The target is a bacterial HNH nuclease domain-containing protein, or possibly one domain of it, with the sequence: MDRTQQIVDGLVATGNWGDRDARLGVRANFHCEYCGRDLLASVDDYKAWQKDHIIPEAAGGTDGEENMAIACSICNFRAKHKWDPRSVCGENASRDALIQAVRNYVANQRTGMLEDVIRFRKIVYAG

The starting design is a 91-residue minibinder with the sequence: NQEERLEKFRAREELILEFFRELKARFGGEVSELIARHIKILEELLEDEEEGGEELEEFLSFVLFFLMGKIRDEASKKAVEKFKKEYKEVQ

Structure prediction before any mutation:
Amino acid sequence: MDRTQQIVDGLVATGNWGDRDARLGVRANFHCEYCGRDLLASVDDYKAWQKDHIIPEAAGGTDGEENMAIACSICNFRAKHKWDPRSVCGENASRDALIQAVRNYVANQRTGMLEDVIRFRKIVYAG
Amino acid sequence: NQEERLEKFRAREELILEFFRELKARFGGEVSELIARHIKILEELLEDEEEGGEELEEFLSFVLFFLMGKIRDEASKKAVEKFKKEYKEVQ
């Protein structure tokens, strides 16, 4: 029996998942495609579950499954936030190239956020 | 007990730092610079704490995820697999 189909069917049967969302979840292995966070690791992680337009909707990105990525809310709303990966890899880039470009961008953005947290903690907990 | 937890924390710190320094030497450009930033973050985070917290594990998972996307050569892949085995042993 196909394990992918077993997972999709099981999730849909809970009443919490549509077929498309479950299939996108399996494709992403239920991890954020931009930072690798396990989106089933906790209530907070599951509630952070987002679908991101890889090419932003405002820039002409479609709602098709090839232009969707599963991402955590930090990656979707803070790190990537409407950034168009075609600015780095061009108009005709493959999904894999676009995803890699987003991962690079998110890596830099999240590193800066972590540096900020370290800096803020030093101020708050100065002792 | 507190002394045992501190020893485990420092063993993990040494493995992570050694691993990041090895990988930094294998990359150039922006990737090397990003790894250097993470080395500094890790040194600052661990210097001020006796125990690595939830942030250490999330930090490591993120950096591994990013680096696995960049690695194309077998030597670097083996270095990552070696690190994963060694890190598991000190947890």
């Amino acid at each position: 029996m196909d394990r992918t189909q077993q997972i999709v069917d099981g999730l849909v049967a809970t009443g919490n998942w549509g077929d498309r969302d479950a299939r996108l979840g399996v494709r992403a292995n239920f991890h954020c495609e931009y930072c690798g966070r396990d989106l089933l690791a906790s209530v907070d992680d599951y509630k952070a579950w987002q679908k991101d337009h890889i090419i932003p909707e405002a820039a002409g990105g479609t709602d098709g499954e090839e232009n969707m990525a599963i991402a955590c809310s930090i990656c979707n709303f803070r790190a990537k936030h409407k950034w168009d990966p075609r600015s780095v890899c061009g108009e005709n880039a493959s999904r894999d190239a676009l995803i890699q470009a987003v991962r690079n961008y998110v890596a830099n953005q999240r590193t800066g956020m972590l540096e900020d947290v370290i800096r803020f903690r030093k101020i708050v907990y100065a002792g | 007990n507190q002394e045992e937890r501190l020893e485990k924390f420092r063993a993990r710190e040494e493995l992570i730092l050694e691993f990041f320094r090895e990988l930094k030497a294998r990359f150039g450009g922006e990737v090397s610079e990003l790894i250097a930033r993470h080395i500094k973050i890790l040194e600052e985070l661990l210097e001020d704490e006796e125990e690595g917290g939830e942030e250490l594990e999330e930090f490591l998972s993120f950096v591994l995820f990013f680096l696995m996307g960049k690695i194309r050569d077998e030597a670097s892949k083996k270095a990552v697999e070696k690190f994963k085995k060694e890190y598991k042993e000190v947890q």

The site is mainly a helical face of the target, running from Gln100 to Lys122, together with a neighbouring loop from Glu33 to Arg37. Along this face, the target's Ala107, Thr111, Leu114 and Ile118 form a largely nonpolar strip bordered by charged and polar side chains. The binder meets it with its second and third helices. All structures and effects on binding described here are computed, and none has been measured.

The first mutant carries L34Q, which replaces a leucine in the binder's second helix that rests against the target's Ala107 and Thr111. The mutation is expected to reduce affinity. The glutamine forms a hydrogen bond to Thr111 but gives up the leucine's packing, which suggests that the bond does not repay the lost nonpolar contact. The starting sequence remains the working design, the best so far and the basis for each comparison.

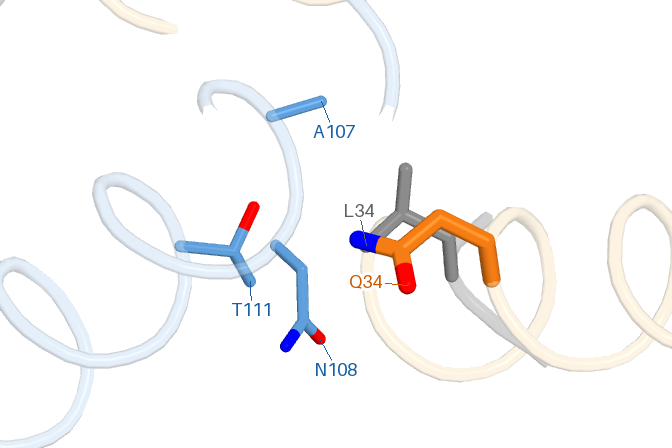
L34Q beside the target's Ala107, Asn108 and Thr111, with the old side chain in gray, the new one in orange and target residues in blue. Throughout, dashed lines are the polar contacts of just the one model drawn; the text counts only contacts that most of the models share.

In the third helix, F65L alters a phenylalanine that lies against the target loop at Tyr34, Cys35 and Gly36 and also reaches Arg103. A large loss of affinity is predicted. The mutant cannot be placed reliably on the target, perhaps because leucine lacks the broad face needed to span loop and helix.

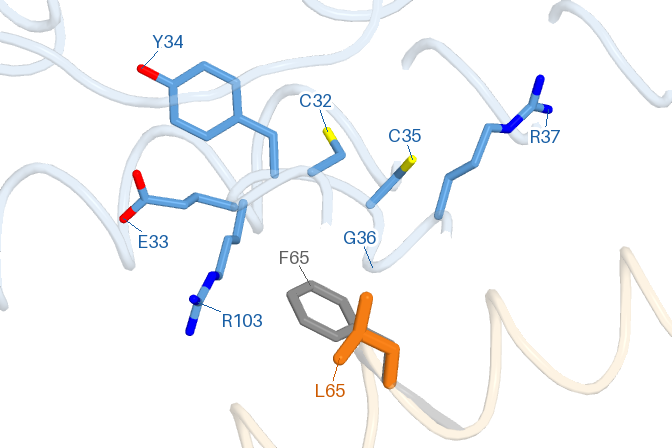
F65L laid onto the earlier design's pose, near the target's Tyr34, Cys35, Gly36 and Arg103.

One turn earlier, F62T replaces a ring that contacts the target's Cys35, Ala107 and Arg110. This mutation is expected to reduce affinity sharply. No dependable binding arrangement emerges, and threonine is probably too short to fill the space between these residues.

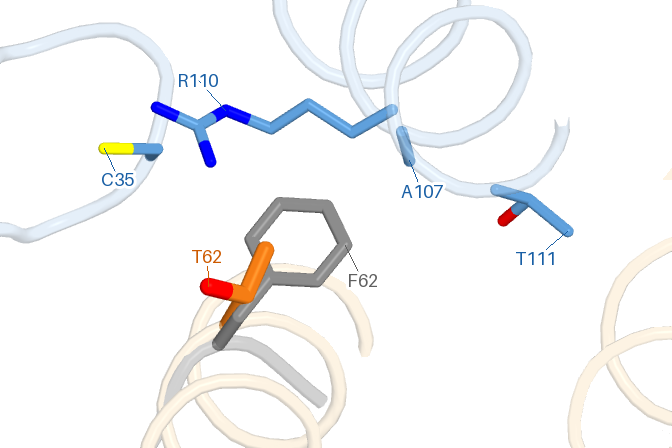
F62T with the target's Cys35, Ala107, Arg110 and Thr111.

R37E reverses a charge in the binder's second helix, where the arginine hydrogen-bonds to the target's Asn108, lies across Thr111 and forms a salt bridge with Glu115. Predicted affinity falls steeply, and the position of the binder becomes uncertain. A glutamate here would face the like charge of Glu115, plausibly turning attraction into repulsion.

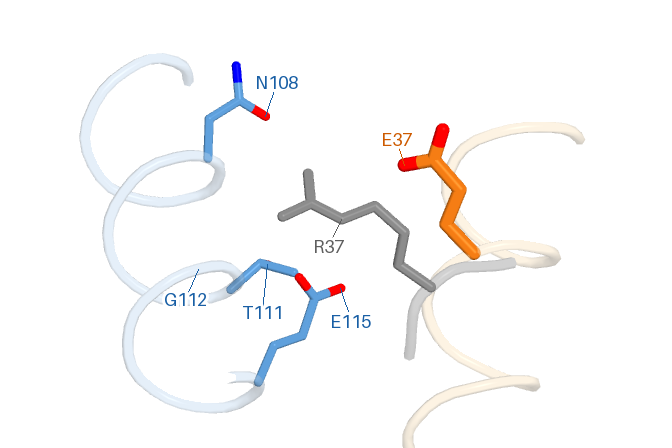
R37E with the target's Asn108, Thr111 and Glu115.

F62D puts aspartate in place of the binder's Phe62, the ring between the target's Cys35, Ala107 and Arg110. The mutant is expected to bind far more weakly and yields no trustworthy complex. Like threonine, aspartate is much smaller than the ring, and burying its charge would probably add a further cost.

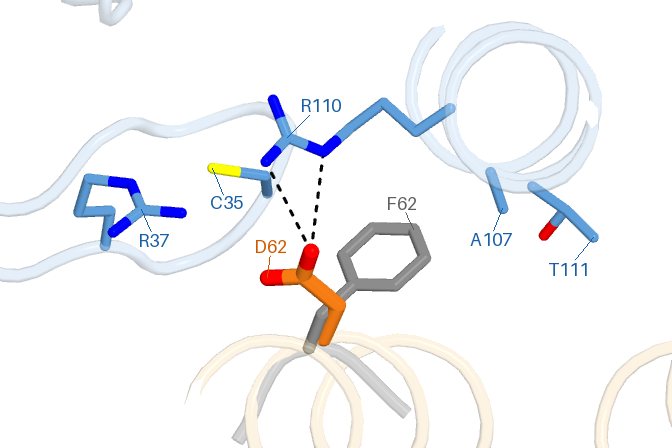
F62D with the target's Cys35, Arg37, Ala107 and Arg110.

The double mutant E44Y+F65I changes a second-helix glutamate paired with the target's Lys122, along with the phenylalanine covering the target loop and Arg103. Together the mutations are expected to reduce affinity greatly. Their new contacts cannot be assigned with confidence. Loss of the ring at binder position 65 would fit the result for F65L, but the effect of E44Y cannot be separated.

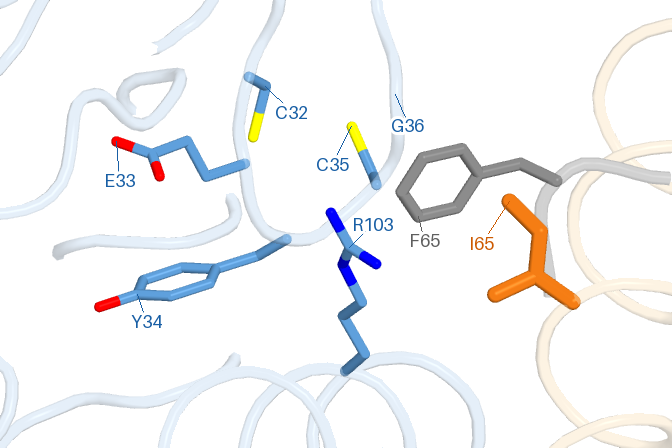
F65I with the target's Tyr34, Cys35, Gly36 and Arg103.

F62V+F65L makes both of these third-helix rings aliphatic; between them they touch the target loop, Arg103, Ala107 and Arg110. The prediction is for much lower affinity, with no well-defined mode of binding. F65L is already damaging alone, so little can be concluded about the valine, though hydrophobicity by itself seems insufficient for this patch.

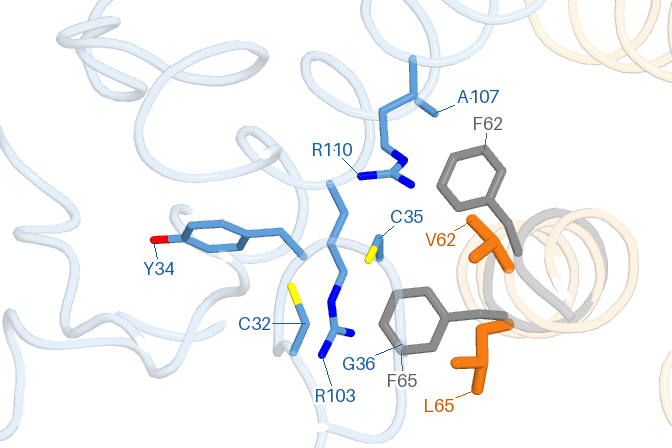
F62V+F65L laid onto the earlier design's pose, near the target's Tyr34, Cys35, Arg103, Ala107 and Arg110.

In the second helix, I41R replaces an isoleucine that sits against the target's Leu114 and Glu115. Affinity is expected to drop substantially, and the binder finds no convincing placement. Although arginine could in principle pair with Glu115, its long, charged side chain probably fits poorly beside Leu114. The working design is still the starting sequence.

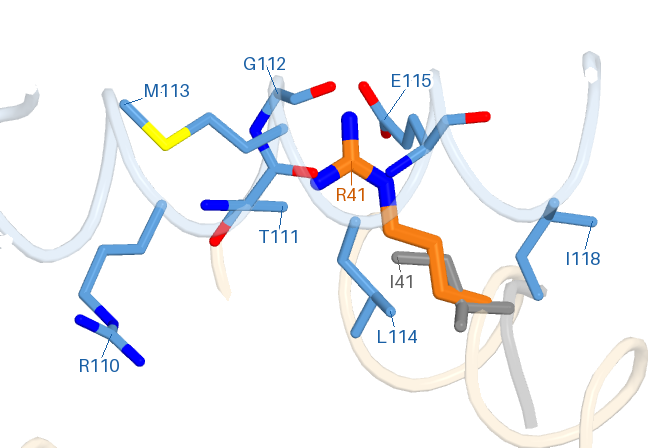
I41R laid onto the earlier design's pose, near the target's Leu114, Glu115 and Ile118.

H38Y changes a second-helix histidine that both touches the target's Thr111 and hydrogen-bonds to it. The mutation is expected to enhance affinity and enters the working design. Tyrosine keeps the packing without the hydrogen bond, while the binder's Glu44 gains contact with the target's Ile118. The larger ring may cover this part of the strip more fully.

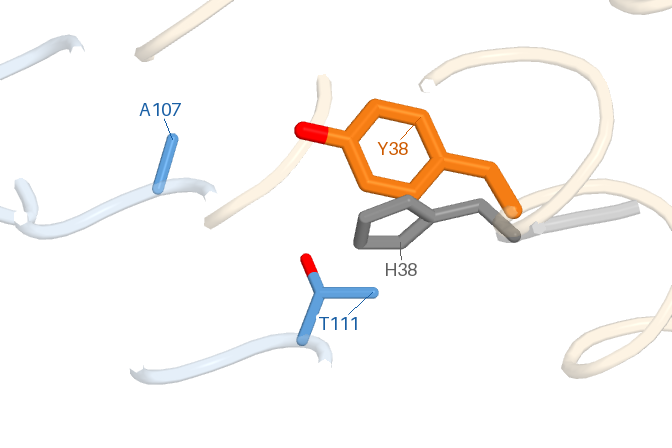
H38Y with the target's Ala107 and Thr111.

F59Y adds a hydroxyl to a third-helix phenylalanine that leans on the target's Leu114. A large gain in affinity is predicted, and the working design becomes H38Y+F59Y. The new tyrosine contacts the target's Arg110, Thr111 and Leu114 and hydrogen-bonds to Thr111. Its neighbours adjust: the binder's Tyr38 shifts from Thr111 to Leu114, its Leu34 leaves Thr111, and packing against the target's Ile118 passes from Ile41 to Leu45. The likely advantage is that one side chain now covers the nonpolar strip and satisfies the hydroxyl within it.

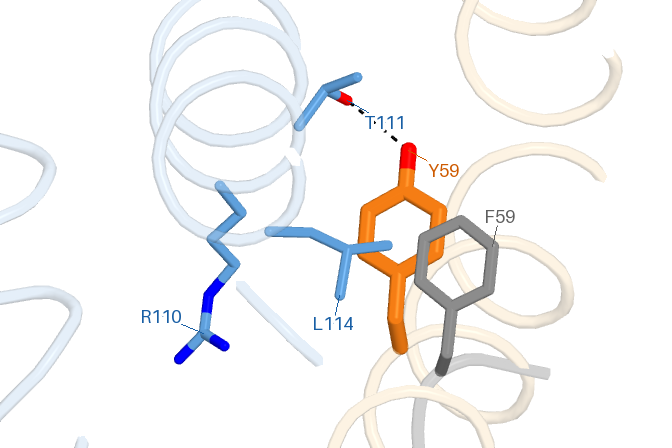
F59Y with the target's Arg110, Thr111 and Leu114.

Y59Q exchanges that tyrosine, with its hold on the target's Arg110, Thr111 and Leu114, for glutamine. This is expected to reduce affinity markedly. Only the Leu114 contact survives, and although the binder's Leu34 returns to Thr111, packing is lost at the target's Glu115 and Arg103. A flexible amide apparently cannot stand in for a hydroxyl carried on a rigid ring.

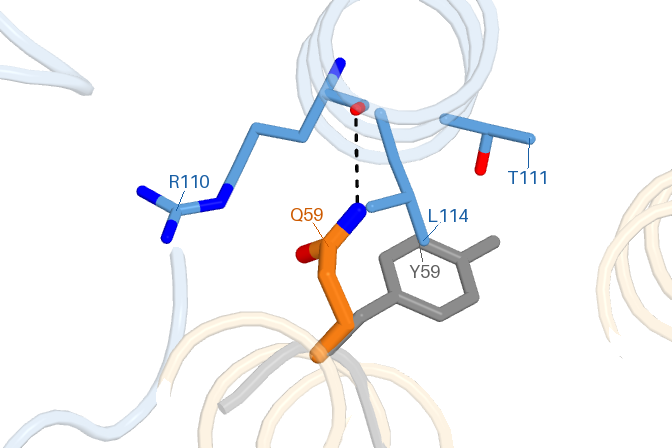
Y59Q with the target's Arg110, Thr111 and Leu114.

D48E+F66H alters both interface helices. In the working design, Asp48 of the second helix forms a salt bridge with the target's Lys122, and Phe66 of the third lies over the target's Arg103, Asn104 and Ala107. Predicted affinity is much lower for this mutant. The binder's Glu48 switches to the target's Arg121, as its Glu55 gains the same partner, while His66 hydrogen-bonds to Asn104 and keeps Ala107 but loses Arg103. Binder positions 34, 37 and 38 also lose packing. The new polar contacts may fail to offset a looser fit, though neither mutation can be blamed individually.

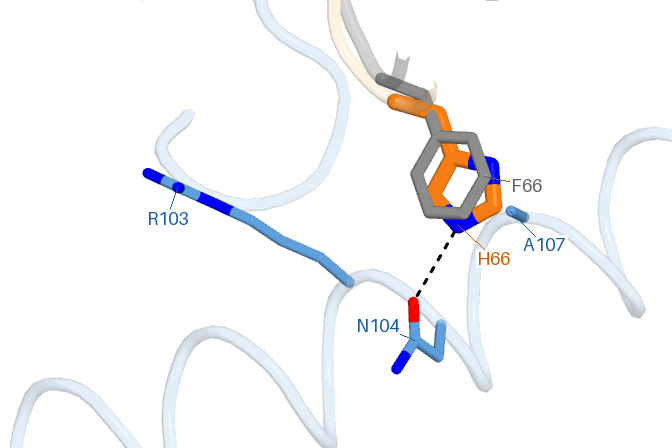
F66H with the target's Arg103, Asn104 and Ala107.

Y38D replaces the second-helix tyrosine that now rests on the target's Leu114. The expected result is a severe reduction in affinity, with no reliable bound structure. Histidine and tyrosine both offer a ring to the strip, whereas aspartate would bring a short, charged group that is probably costly to bury.

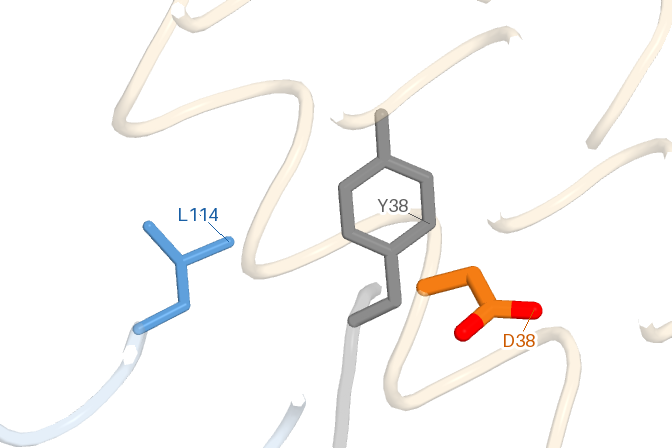
Y38D with the target's Leu114.

L34H revisits the binder's Leu34, whose contact in the working design is the target's Ala107. The mutation is expected to reduce affinity strongly. Histidine touches both Ala107 and Asn108, while the binder's Arg37 loses its packing against the target's Glu115. These modest changes do not explain the size of the effect, but together with L34Q the result suggests a preference for a nonpolar side chain.

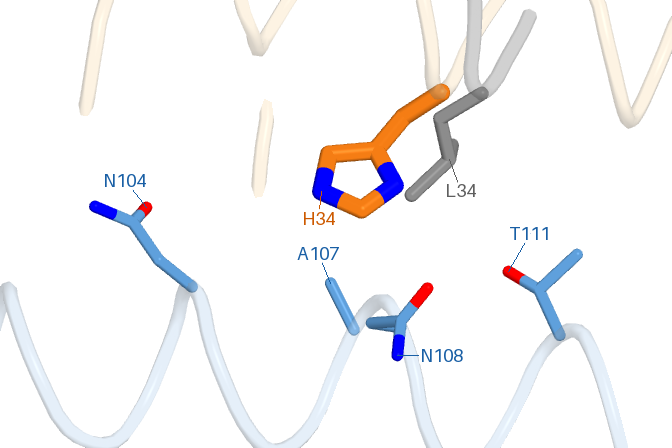
L34H with the target's Asn104, Ala107, Asn108 and Thr111.

Y59V places valine where the binder's tyrosine spans the target's Arg110, Thr111 and Leu114. Affinity is predicted to decline. Valine only grazes Leu114, and other binder residues lose packing at the target's Leu114, Glu115 and Ile118. The binder's Tyr38 moves back to Thr111 and hydrogen-bonds to it, apparently without making up for the missing ring.

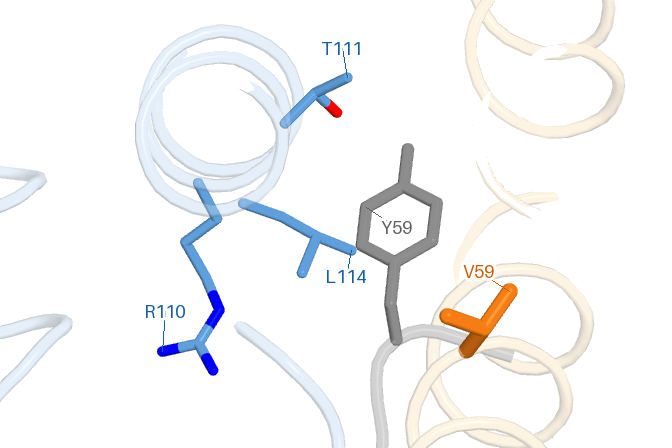
Y59V with the target's Arg110, Thr111 and Leu114.

D48N neutralizes the binder aspartate that pairs with the target's Lys122. It is expected to leave affinity essentially unchanged, and the working design keeps Asp48. Asparagine makes only a marginal contact with the lysine, so the salt bridge seems to contribute little, as is common at the edge of an interface.

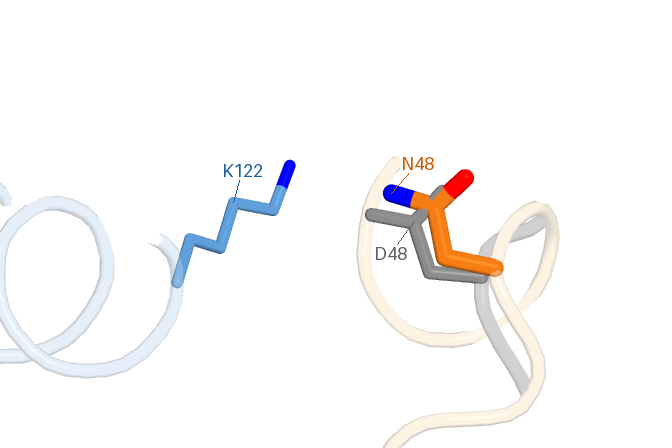
D48N with the target's Lys122.

E44Q+F66Y changes the binder's other acidic partner of the target's Lys122, together with the ring over the target's Arg103, Asn104 and Ala107. The pair is expected to enhance affinity, and both mutations join the working design. The binder's Gln44 scarcely reaches Lys122, while Tyr66 retains the phenylalanine's contacts and adds a hydrogen bond to Asn104. Gaining that bond with the packing intact is a plausible explanation, but neither mutation is tested alone.

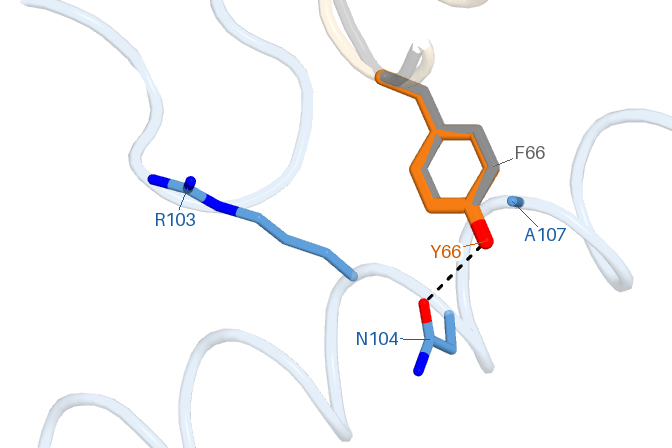
F66Y with the target's Arg103, Asn104 and Ala107.

E51N+Y59L alters a binder loop glutamate that has no persistent target contact, and the tyrosine that engages the target's Arg110, Thr111 and Leu114. The combination is expected to reduce affinity greatly and is not retained. The binder's Asn51 touches and hydrogen-bonds to the target's Arg121, but Leu59 keeps only Leu114. The binder's Leu34 and Tyr38 return to Thr111, while contacts are lost at the target's Arg103, Val106 and Lys122. Removal of Tyr59 is the likelier cause, given the other mutants at that position, although E51N may also contribute.

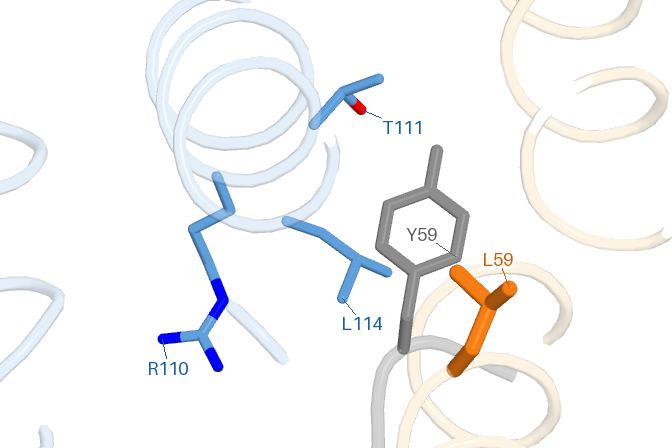
Y59L with the target's Arg110, Thr111 and Leu114.

The best design overall is therefore H38Y+E44Q+F59Y+F66Y, which is predicted to bind far more strongly than the starting design and has a confidently modelled interface. Its sequence is: NQEERLEKFRAREELILEFFRELKARFGGEVSELIARYIKILEQLLEDEEEGGEELEEYLSFVLFYLMGKIRDEASKKAVEKFKKEYKEVQ

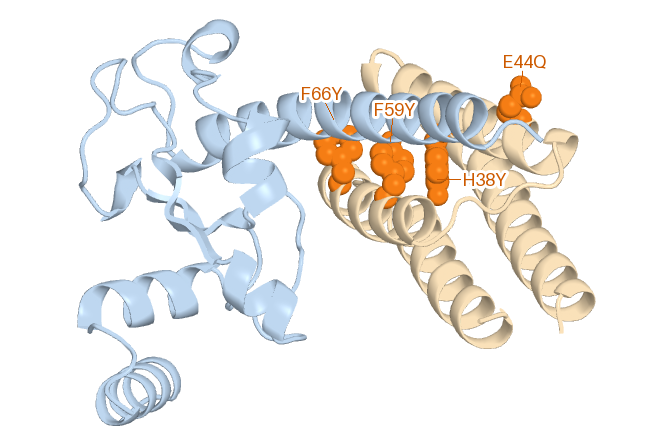
The final complex, with the target in pale blue, the binder in pale orange and the side chains that differ from the start as orange spheres.

Against this target, the predictions favor a row of aromatic residues on the binder's third helix. Phe62 and Phe65 bridge the target's helix and its loop around Cys35. Tyr59, the clearest single gain, covers the target's Arg110 and Leu114 while hydrogen-bonding to Thr111. Position 66 appears to suit a ring over the target's Arg103 and Ala107, and tyrosine there, favored in combination with E44Q, joins the binder's Lys70 in bonding to the target's Asn104.

On the second helix, the predictions favor nonpolar side chains at positions 34 and 41, tyrosine at 38, and arginine at 37 opposite the target's Glu115. Either salt bridge to the target's Lys122 seems individually dispensable. The changes to avoid are smaller, non-aromatic side chains at binder positions 59, 62 and 65, polar or charged replacements for Leu34 and Ile41, and acidic residues at 37 or 38. An added hydrogen bond tends to be favored only when the side chain that makes it also keeps its packing.